The target is a DUF3597 domain-containing protein from Pseudomonadota bacteria, or possibly one domain of it. The site spans several helices and their neighbouring loops, and the binder is an antibody Fv with a heavy and a light chain.

Target sequence: MGILSSIFQKIFPPSHPAVTQSAASGSTSGSSAAPAQPSSAGGSTIAPDAPAASQAIQEVDVENVLDAMPSAQQLNWRTSIVDLMKLLGLDSSLQSRTSLAHELNYSGDTSDSAAMNIWLHRQVMNKVAQNGGKVPADLKD

Starting design: VH: EVQLVESGGGLVQPGGSLRLSCAASGFTLSFYVIHWVRQAPGKGLEWVASIFLYNGKTYYADSVKGRFTISADTSKNTAYLQMNSLRAEDTAVYYCARFGEYNYLQLAYWGQGTLVTVSS VL: DIQMTQSPSSLSASVGDRVTITCRASQSIRNSLAWYQQKPGKAPKLLIYSANNLQSGVPSRFSGSRSGTDFTLTISSLQPEDFATYYCQQYYRYPLTFGQGTKVEIK

In silico complex, binder last:
């Protein structure tokens, strides 16, 4: 269980490919409530939370999702990885952030937490954008 | 003891060029964000440019876009602002600044500034 | 772009006075606001970040608050070293923008 996948589970709907693909190795046994990863064409919602088969990953408005969460008024998720993780209800300790840095292949000095935090925030936003999150252009590469 | 020291300011004619330096000590630039902020005489503060050192991503104010280039040389622990096609309205004290621990856009550490005067 | 409108542009006050400076954003910036103090010939100094968080080493007489898009810097009991110009700054989006400044002068 990775910290990045935990972040995706908090931002994306449960049926979104960013969540289902990251959890696929452990969650395919016996679940039949919804069709398997449908590759359905067209613009209609053939399965309510499933992405359309012939389209790219359905975009999630990350800013709207995060701004609607409890404590969004108090936490600066736009520019702080600590506040982003707190907003998502995740452990934001230095130990957890160092683990996330290793997960994402950070090549900097993890004892310089200021440098690490800025990189982590940016990489999380980049990963969210790469996996169907609509992220403001200011917050990603 | 984080320190930022600007240099390279001076008098230059309109249309001229100048390169400012921001020498960093007490920290290694490699994964930081460096900002340039200017202040015209008797006026307020204006953000000019930012650079993310780990990948070179840059942002510019519209007033300088296409004329100014922010860059860095991590082997010298130094950031730069190349200013081309200078105008009278570019006359200002130029500061480099670095964020604090948790946020890369609030400016916790500032240099002393270097004066650029654009005048014929 | 997000405009920051700061008021008043200047004020005169005595040592011991309560001073209030306001800053209004042209659109929502959530809590992404900083306050700076600048003395003549010096670089700005960060006082407040995230609207109401005191920067390390800043005296507790400084405080910040937010009501919607209106932000307030308060100095509860003005000291001689507090005569300076104060700026707000939004860091919600590029371009980063500052208020025009408030000069606090000795009465």
């Amino acid at each position: 269980m990775g910290i990045l996948s935990s972040i995706f589970q908090k931002i994306f709907p449960p049926s979104h490919p960013a969540v289902t693909q990251s959890a696929a190795s452990g969650s395919t046994s016996g679940s039949s409530a919804a069709p398997a990863q449908p590759s359905s064409a067209g613009g209609s919602t053939i399965a309510p939370d499933a992405p359309a088969a012939s389209q790219a990953i359905q975009e999630v408005d990350v800013e709207n999702v995060l701004d609607a969460m409890p404590s969004a008024q108090q936490l600066n998720w736009r520019t702080s990885i600590v506040d982003l993780m707190k907003l998502l209800g995740l452990d934001s300790s230095l130990q957890s952030r160092t683990s996330l840095a290793h997960e994402l292949n950070y090549s900097g000095d993890t004892s310089d937490s200021a440098a690490m935090n800025i990189w982590l925030h940016r990489q999380v936003m980049n990963k969210v954008a790469q996996n169907g999150g609509k992220v403001p252009a200011d917050l990603k590469d | 003891e984080v320190q930022l020291v600007e240099s390279g300011g001076g008098l230059v004619q309109p249309g001229g060029s100048l390169r400012l330096s921001c020498a960093a000590s007490g920290f290694t630039l490699s994964f930081y964000v460096i900002h340039w902020v200017r202040q015209a005489p008797g006026k307020g503060l204006e953000w000019v440019a930012s650079i993310f050192l780990y990948n070179g991503k840059t942002y510019y104010a519209d007033s300088v876009k296409g004329r100014f280039t922010i860059s860095a040389d991590t082997s010298k622990n130094t950031a730069y602002l190349q200013m081309n096609s200078l105008r009278a309205e570019d006359t200002a004290v130029y500061y480099c600044a670095r964020f604090g621990e948790y946020n890369y856009l609030q400016l916790a550490y500032w240099g002393q500034g270097t004066l650029v005067t654009v005048s014929s | 772009d997000i405009q920051m409108t700061q008021s008043p542009s200047s004020l005169s006050a005595s040592v011991g006075d309560r001073v209030t400076i306001t800053c209004r954003a042209s659109q929502s910036i959530r809590n992404s606001l900083a306050w700076y103090q600048q003395k003549p010939g010096k670089a700005p100094k960060l006082l407040i970040y995230s609207a109401n968080n005191l920067q390390s080493g800043v005296p507790s007489r400084f405080s910040g608050s937010r009501s919607g898009t209106d932000f307030t810097l308060t100095i509860s009991s003005l000291q001689p070293e507090d005569f300076a110009t104060y700026y707000c700054q939004q860091y919600y989006r590029y371009p980063l923008t500052f208020g025009q400044g408030t000069k606090v002068e000795i009465k």

Residues are numbered sequentially along each chain, not by an antibody scheme. All structures and binding effects here are computed predictions, not experimental findings.

## Trial 1: Three aromatic rings

The substitutions are heavy Phe31→Asp, heavy Phe99→Ala and light Tyr91→Ala. Phe31 rests against target Tyr106, Ser107, Gly108, Ala115 and Trp119, Phe99 covers target Ala114 and Ile118, and Tyr91 only grazes the surface.

The variant is predicted to bind less avidly than the starting design, which remains the running best. Asp31 keeps only Ala115 and brings negative charge near target Asp112, while Ala99 makes no lasting contact. Lost packing and charge repulsion probably both contribute.

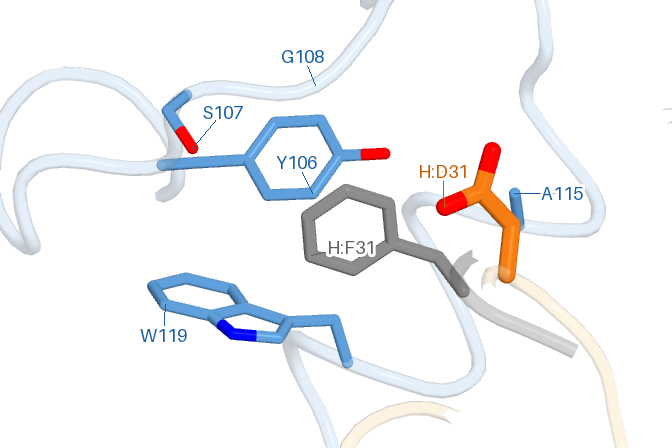
Heavy Phe31→Asp, with the old side chain gray, the new one orange and target residues, including Tyr106, Ala115 and Trp119, blue. Here and below, any dashes link polar atoms that lie close in one sampled model; a bond that most other predictions lack is treated as absent in the text.

## Trial 2: Hydroxyls and a charge

This trial combines heavy Tyr54→Phe, heavy Tyr102→Phe and light Arg93→Asn. Tyr54 lies against target Trp119 and Arg122 and hydrogen-bonds to Gln123 and Asp141. Tyr102 touches target Val82, and Arg93 forms a salt bridge with target Glu63.

In silico, these substitutions should sharply lower affinity. No reliable complex emerges, so the loss of polar bonds is only a possible cause.

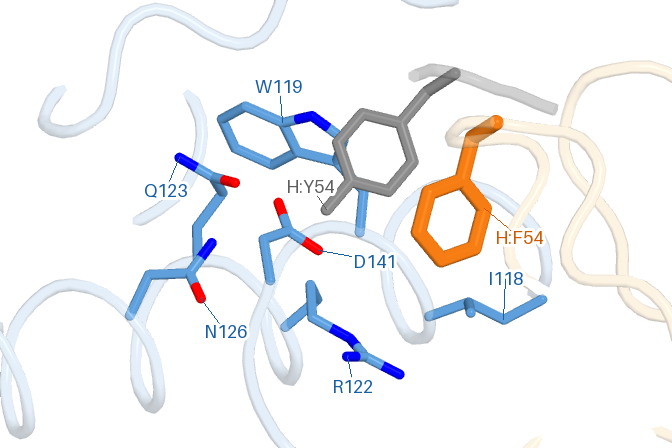
Heavy Tyr54→Phe beside target Trp119, Arg122, Gln123 and Asp141.

## Trial 3: Heavy 53 and light 30

Next come heavy Leu53→Ile and light Arg30→Asn. Leu53 has no stable target contact, while Arg30 makes a salt bridge with target Asp67.

The variant is predicted to bind tighter and becomes the running best. Ile53 stays off the target, Asn30 settles against target Gln73, and light Ser32 and Ser50 gain hydrogen bonds to target Asn76. The light chain may sit more comfortably, though neither substitution can be credited alone.

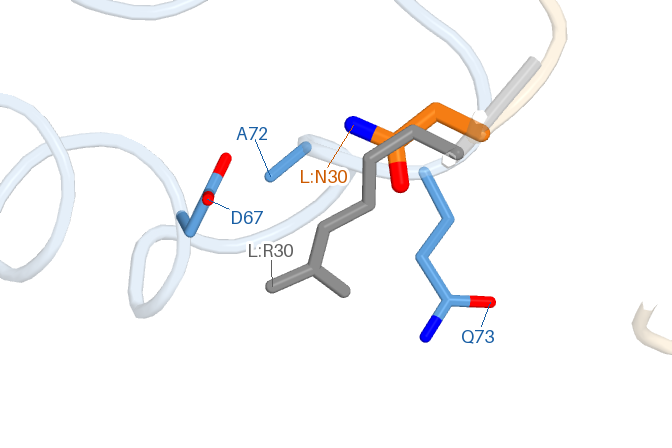
Light Arg30→Asn near target Asp67, Ala72 and Gln73.

## Trial 4: Two asparagines and a phenylalanine

Heavy Asn55→Gly and Phe99→Leu accompany light Asn53→Thr. Asn55 hydrogen-bonds to target Asp141, Phe99 covers target Ala114 and Ile118, and Asn53 has no steady partner.

This variant is expected to bind more avidly, and it is carried forward. Leu99 retains Ile118, Gly55 skims Asp141, and Thr53 stays clear. Heavy Tyr54 loses its hydrogen bonds, but heavy Lys57 now bonds to the backbone of target Ala137 and Lys140. Glycine may let that loop adjust while leucine preserves hydrophobic cover.

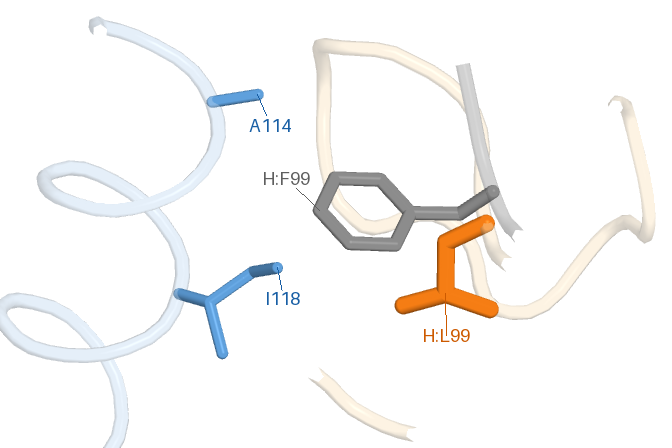
Heavy Phe99→Leu with target Ala114 and Ile118.

## Trial 5: Glycine, serine and tyrosine

The substitutions are heavy Gly55→Asp, light Ser32→Pro and light Tyr92→Met. Gly55 lies near target Asp141, Ser32 hydrogen-bonds to target Asn76, and Tyr92 both leans on and bonds to target Arg78.

In silico, affinity should fall steeply. The binding geometry is uncertain, but proline and methionine lack the old hydroxyls, and Asp55 could repel target Asp141.

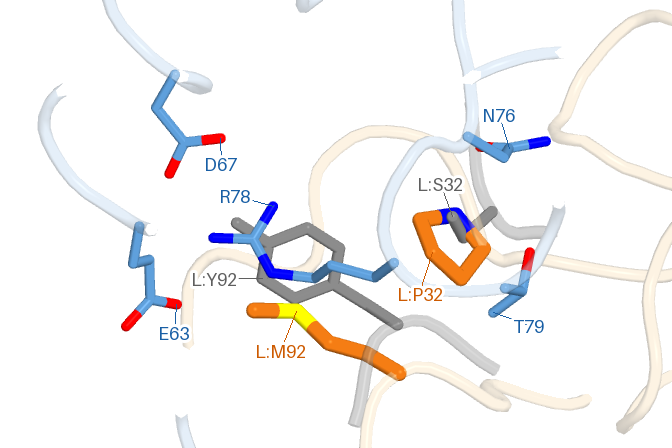
Light Tyr92→Met and Ser32→Pro near target Asn76, Arg78 and Thr79.

## Trial 6: Hydrophobic size and shape

The heavy chain takes Phe31→Trp, Gly55→Ile and Leu105→Ile. Phe31 sits among target Tyr106, Gly108, Ala115 and Trp119, Gly55 brushes target Asp141, and Leu105 meets target Thr79.

Against the running best, predicted binding is far weaker. With no dependable structure, crowding by the larger ring or the branched isoleucines remains a guess.

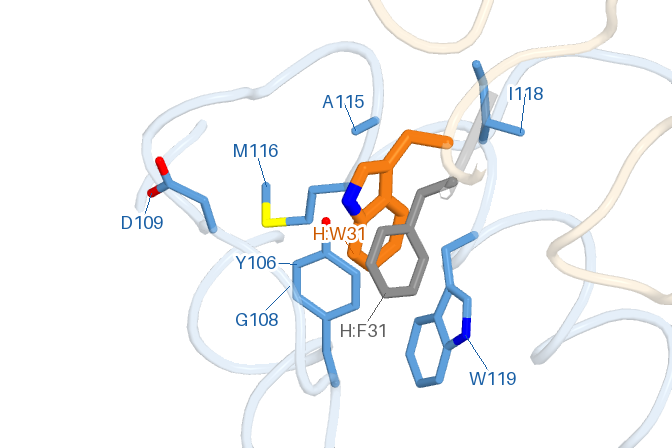
Heavy Phe31→Trp, overlaid on the earlier design's pose, with target Tyr106, Ala115 and Trp119.

## Trial 7: Proline and new charges

Heavy Tyr32→Pro and Glu101→Lys join light Tyr94→Asp. Tyr32 bonds to target Asp112 and covers Ala114, Ala115 and Ile118. Glu101 bonds to target Ser113, and Tyr94 lies against target Asp138.

The variant is predicted to bind much less avidly. Its placement is unresolved, but proline would remove a broad contact, Lys101 reverses a charge, and Asp94 could repel target Asp138.

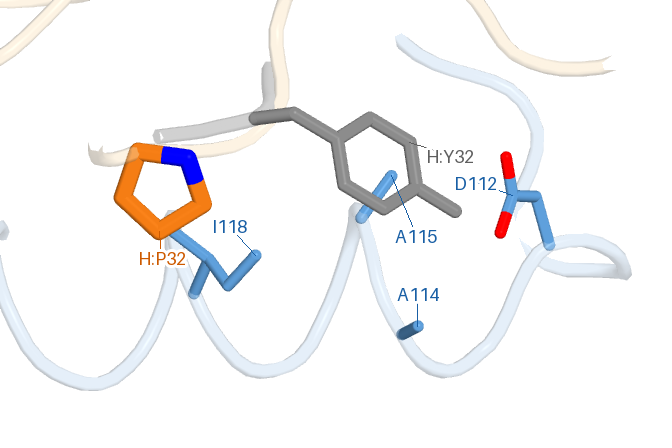
Heavy Tyr32→Pro, overlaid on the earlier design's pose, with target Asp112, Ala114, Ala115 and Ile118.

## Trial 8: Heavy-chain aromatics

Here the substitutions are heavy Phe52→Lys, Tyr59→Ile and Tyr102→Thr. Phe52 contacts target Ile118 and Arg122, Tyr59 hydrogen-bonds to target Arg122 and the Asp138 backbone, and Tyr102 touches target Val82.

In silico, this set should greatly reduce affinity. No trustworthy arrangement is found. Losing the rings plausibly costs packing, and Lys52 would put positive charge beside target Arg122.

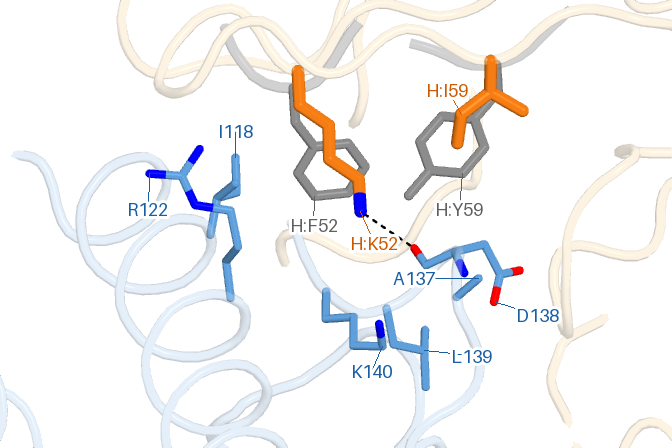
Heavy Phe52→Lys and Tyr59→Ile near target Ile118, Arg122 and Asp138.

## Trial 9: Heavy 54 and 104

Heavy Tyr54→Lys is paired with heavy Tyr104→Phe. In the running best, Tyr54 rests on target Trp119, while Tyr104 fits against target Asn76, Ser80 and Asp83, hydrogen-bonding to the last.

The variant is predicted to bind far more weakly. Its contacts cannot be assigned, though lysine may cover Trp119 poorly and phenylalanine has no hydroxyl to offer Asp83.

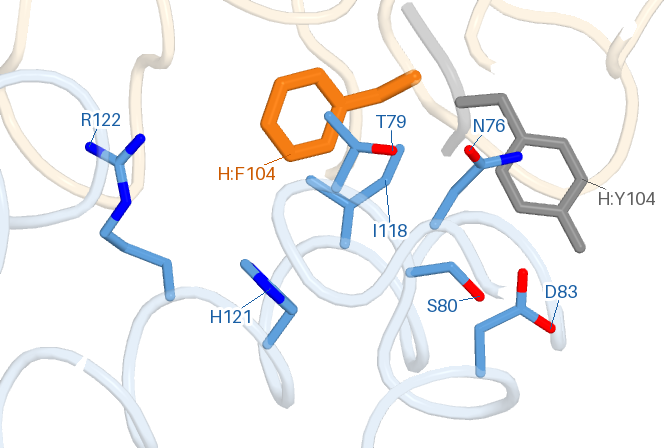
Heavy Tyr104→Phe, overlaid on the earlier design's pose, with target Asn76, Ser80 and Asp83.

## Trial 10: Heavy 32 and 104

Heavy Tyr32→Thr and Tyr104→Gln replace the rings that hydrogen-bond to target Asp112 and Asp83, respectively, and cover the surface nearby.

This variant is expected to bind far less avidly than the running best. Thr32 scarcely reaches target Ala115, and Gln104 bonds to target Asn76 but leaves Ser80 and Asp83. Polarity alone seems a poor replacement for tyrosine's reach and flat face.

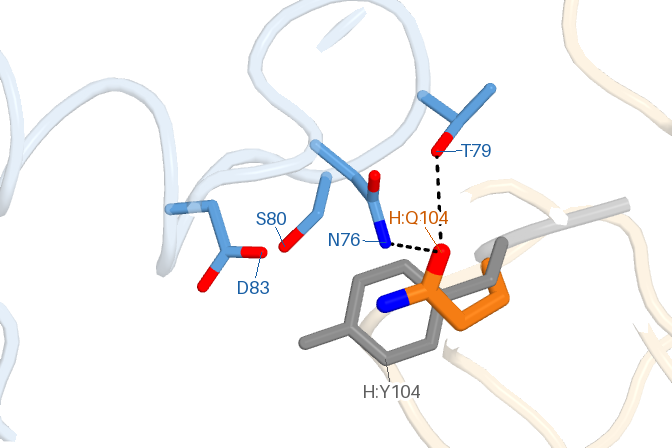
Heavy Tyr104→Gln beside target Asn76, Thr79, Ser80 and Asp83.

## Trial 11: Both CDR3 loops

Heavy Asn103→Tyr and Gln106→Thr come with light Tyr91→Asn. Asn103 hydrogen-bonds to target Thr79 and touches Ile118. Gln106 has no regular contact, and Tyr91 grazes target Asn76 and Thr79.

In silico, these substitutions should raise affinity, and the variant becomes the running best. Tyr103 takes over target Asn76, Ser80 and Asp83 from heavy Tyr104, including the Asp83 hydrogen bond. Tyr104 now bonds to the backbone of target Arg78 and Thr79. Thr106 and Asn91 add no contacts, so the paired tyrosines are the likeliest explanation, although the trial does not isolate them.

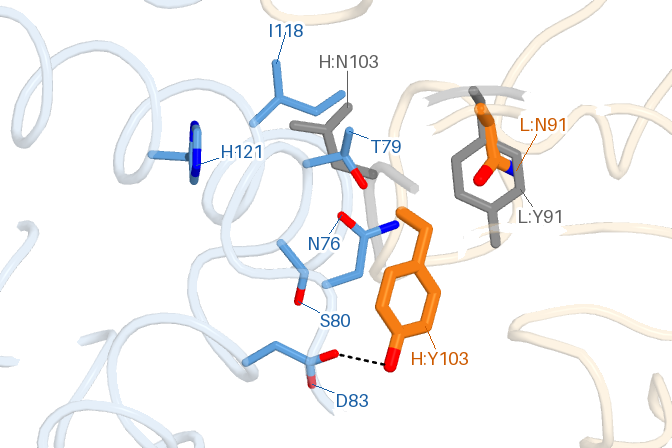
Heavy Asn103→Tyr and light Tyr91→Asn with target Asn76, Thr79, Ser80 and Asp83.

## Trial 12: Neighbours in CDR-H3

The substitutions are heavy Tyr104→Asp and Leu105→Phe. Both old residues contact target Thr79, and Tyr104 also meets target His121 and bonds to the target backbone.

Predicted binding is much weaker than for the running best. Phe105 still meets Thr79, but Asp104 hardly engages, and heavy Glu101 loses its hold on target Ser113 and Ala114. Removing the tyrosine may unsettle the whole loop.

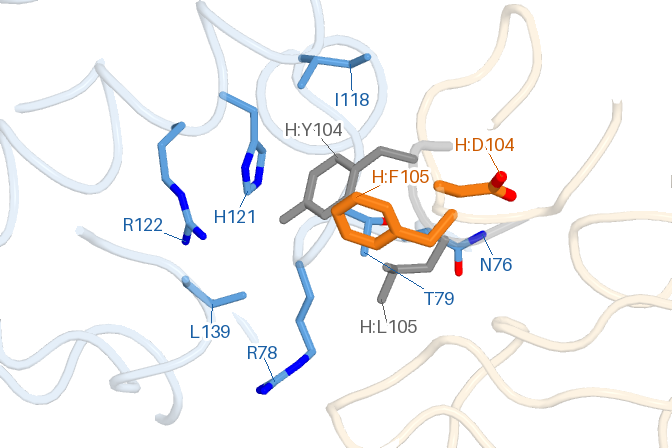
Heavy Tyr104→Asp and Leu105→Phe near target Arg78, Thr79 and His121.

## Trial 13: Light 28 and 93

The light chain takes Ser28→His and Arg93→Gln. Ser28 brushes target Gln73, while Arg93 pairs with target Glu63 but also sits near the positive target Arg78.

The variant is predicted to bind about as well as the running best and is not kept. Neither new residue holds a contact. Relief from repulsion may offset the lost salt bridge.

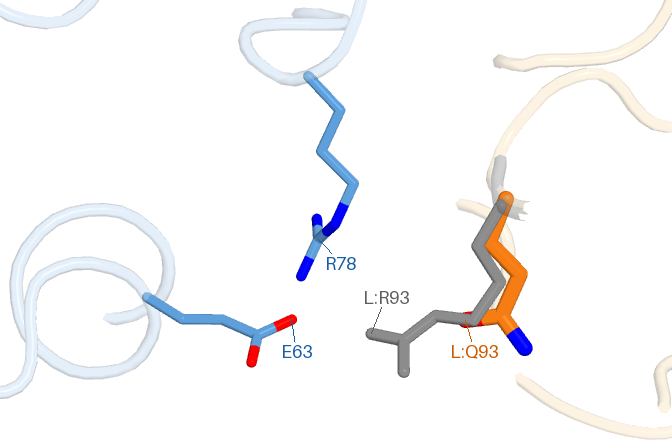
Light Arg93→Gln with target Glu63 and Arg78.

## Trial 14: Light 30 and 91

Light Asn30→Arg restores the starting residue, alongside light Asn91→Gly. Asn30 now hydrogen-bonds to target Gln73 and the Ala72 backbone, while Asn91 only skims target Asn76 and Thr79.

In silico, the pair should leave affinity about unchanged, so the running best stands. Arg30 regains the salt bridge to target Asp67, and Gly91 remains marginal. The bridge may compensate for the lost hydrogen bonds, suggesting that asparagine has no fixed advantage here.

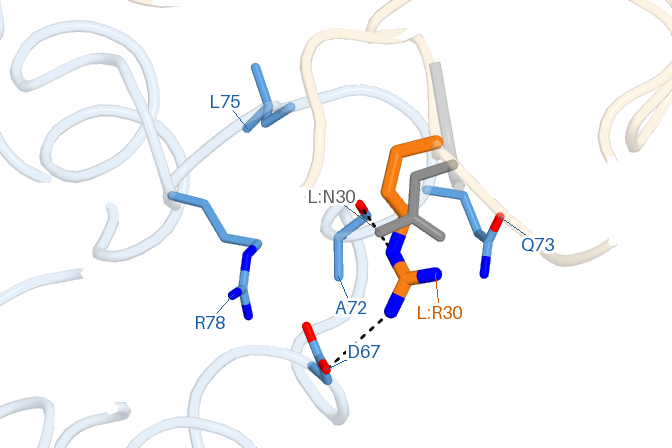
Light Asn30→Arg beside target Asp67, Ala72 and Gln73.

## Trial 15: Heavy 100 and CDR-L1

Heavy Gly100→Phe joins light Ser28→Gln and Asn30→Arg. Gly100 and Ser28 lightly touch target Ala114 and Gln73, respectively, and Asn30 bonds to target Ala72 and Gln73.

This variant is predicted to bind more weakly. Arg30 again finds target Asp67, Gln28 makes no firm contact, and Phe100 still only grazes Ala114, which heavy Glu101 stops touching. Since Arg30 is tolerated in the previous trial, bulk at heavy 100 is a reasonable suspect.

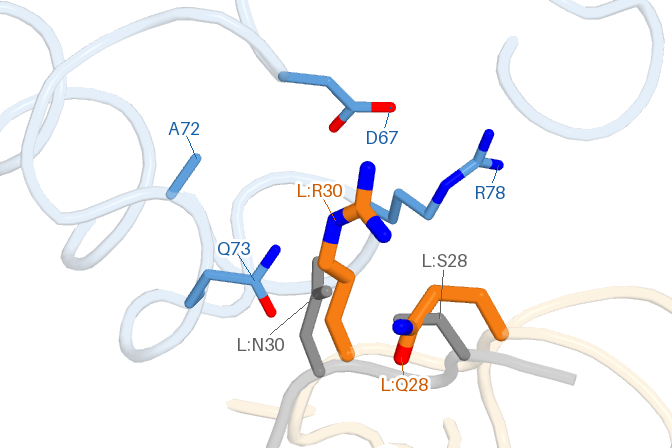
Light Asn30→Arg and Ser28→Gln near target Asp67, Ala72 and Gln73.

## Trial 16: Smaller side chains

The substitutions are heavy Phe52→Ile and light Asn30→Ser. Phe52 spans target Ile118 and Arg122, and Asn30 bonds to target Ala72 and Gln73.

The variant is expected to bind less avidly. Ile52 keeps only Arg122, and Ser30 touches Gln73 without hydrogen bonding. Heavy Lys57 also loses its bonds to the target backbone and approaches the like-charged Arg122. Either shortened side chain could be responsible.

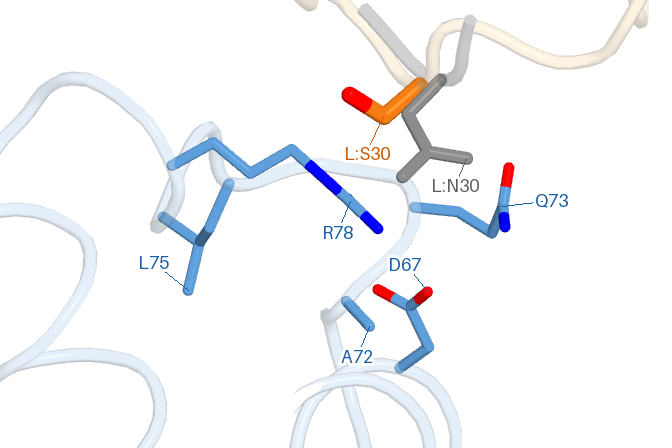
Light Asn30→Ser with target Asp67, Ala72 and Gln73.

## Trial 17: Along CDR-H3

The heavy chain takes Tyr102→Phe, Tyr103→Lys and Leu105→Tyr. Tyr102 touches target Val82, Tyr103 fits against target Asn76, Ser80 and Asp83, and Leu105 meets target Thr79.

In silico, these substitutions should lower affinity greatly. The complex is too uncertain to show why. Lysine could in principle pair with Asp83, but it may not replace the ring's packing.

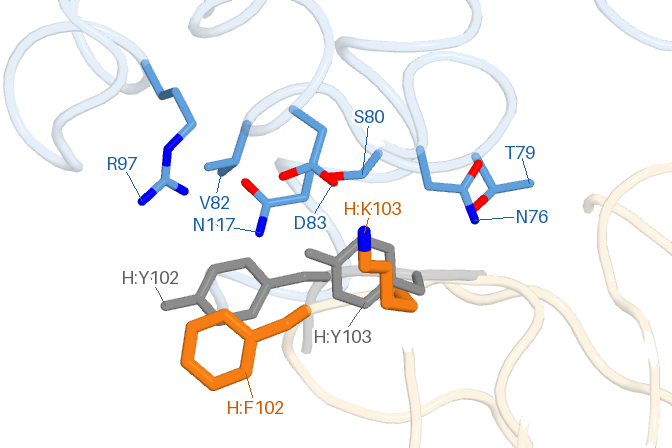
Heavy Tyr102→Phe and Tyr103→Lys, overlaid on the earlier design's pose, with target Ser80, Val82 and Asp83.

## What the target wants

The overall best is the design from trial 11, predicted to bind far better than the start, with a confidently modelled interface. It carries heavy Leu53→Ile, Asn55→Gly, Phe99→Leu, Asn103→Tyr and Gln106→Thr, plus light Arg30→Asn, Asn53→Thr and Tyr91→Asn.

Final design: VH: EVQLVESGGGLVQPGGSLRLSCAASGFTLSFYVIHWVRQAPGKGLEWVASIFIYGGKTYYADSVKGRFTISADTSKNTAYLQMNSLRAEDTAVYYCARLGEYYYLTLAYWGQGTLVTVSS VL: DIQMTQSPSSLSASVGDRVTITCRASQSINNSLAWYQQKPGKAPKLLIYSANTLQSGVPSRFSGSRSGTDFTLTISSLQPEDFATYYCQQNYRYPLTFGQGTKVEIK

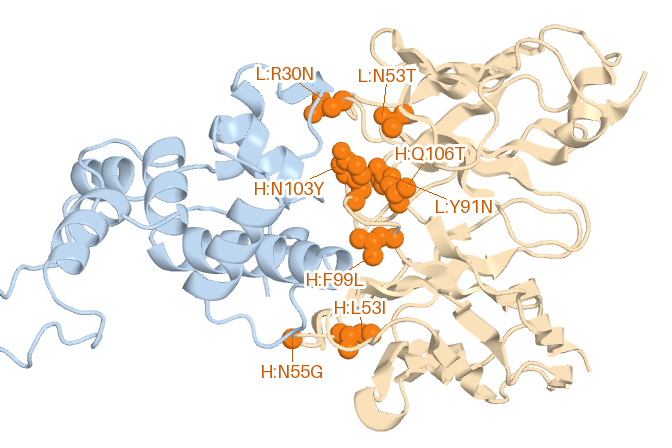
The final complex, with the target pale blue, the binder pale orange and side chains that differ from the start as orange spheres.

Because every trial changes several residues, preferences at single positions are inferences. The predictions favor an aromatic heavy-chain surface, with Phe31, Tyr32, Phe52 and Tyr54 along the target helix from Ala114 to Arg122, and a medium-sized hydrophobe such as Leu99 over target Ile118. They also favor tyrosines at heavy 103 and 104, combining packing with hydrogen bonds from target Asn76 to Asp83. Glycine suits heavy 55 and 100, while heavy Lys57 and Tyr59 bond to the backbone of the target's tail.

On the light chain, the predictions favor hydrogen-bonding side chains: Ser32 for target Asn76 and Tyr92 for target Arg78. Light 30 accepts asparagine or arginine, and light 28, 91 and 93 look tolerant. The changes to avoid are swapping the central rings for short or charged residues, adding bulk at the loop glycines, putting proline at contact positions, and placing like charges beside target Asp112, Arg122, Asp138 or Asp141.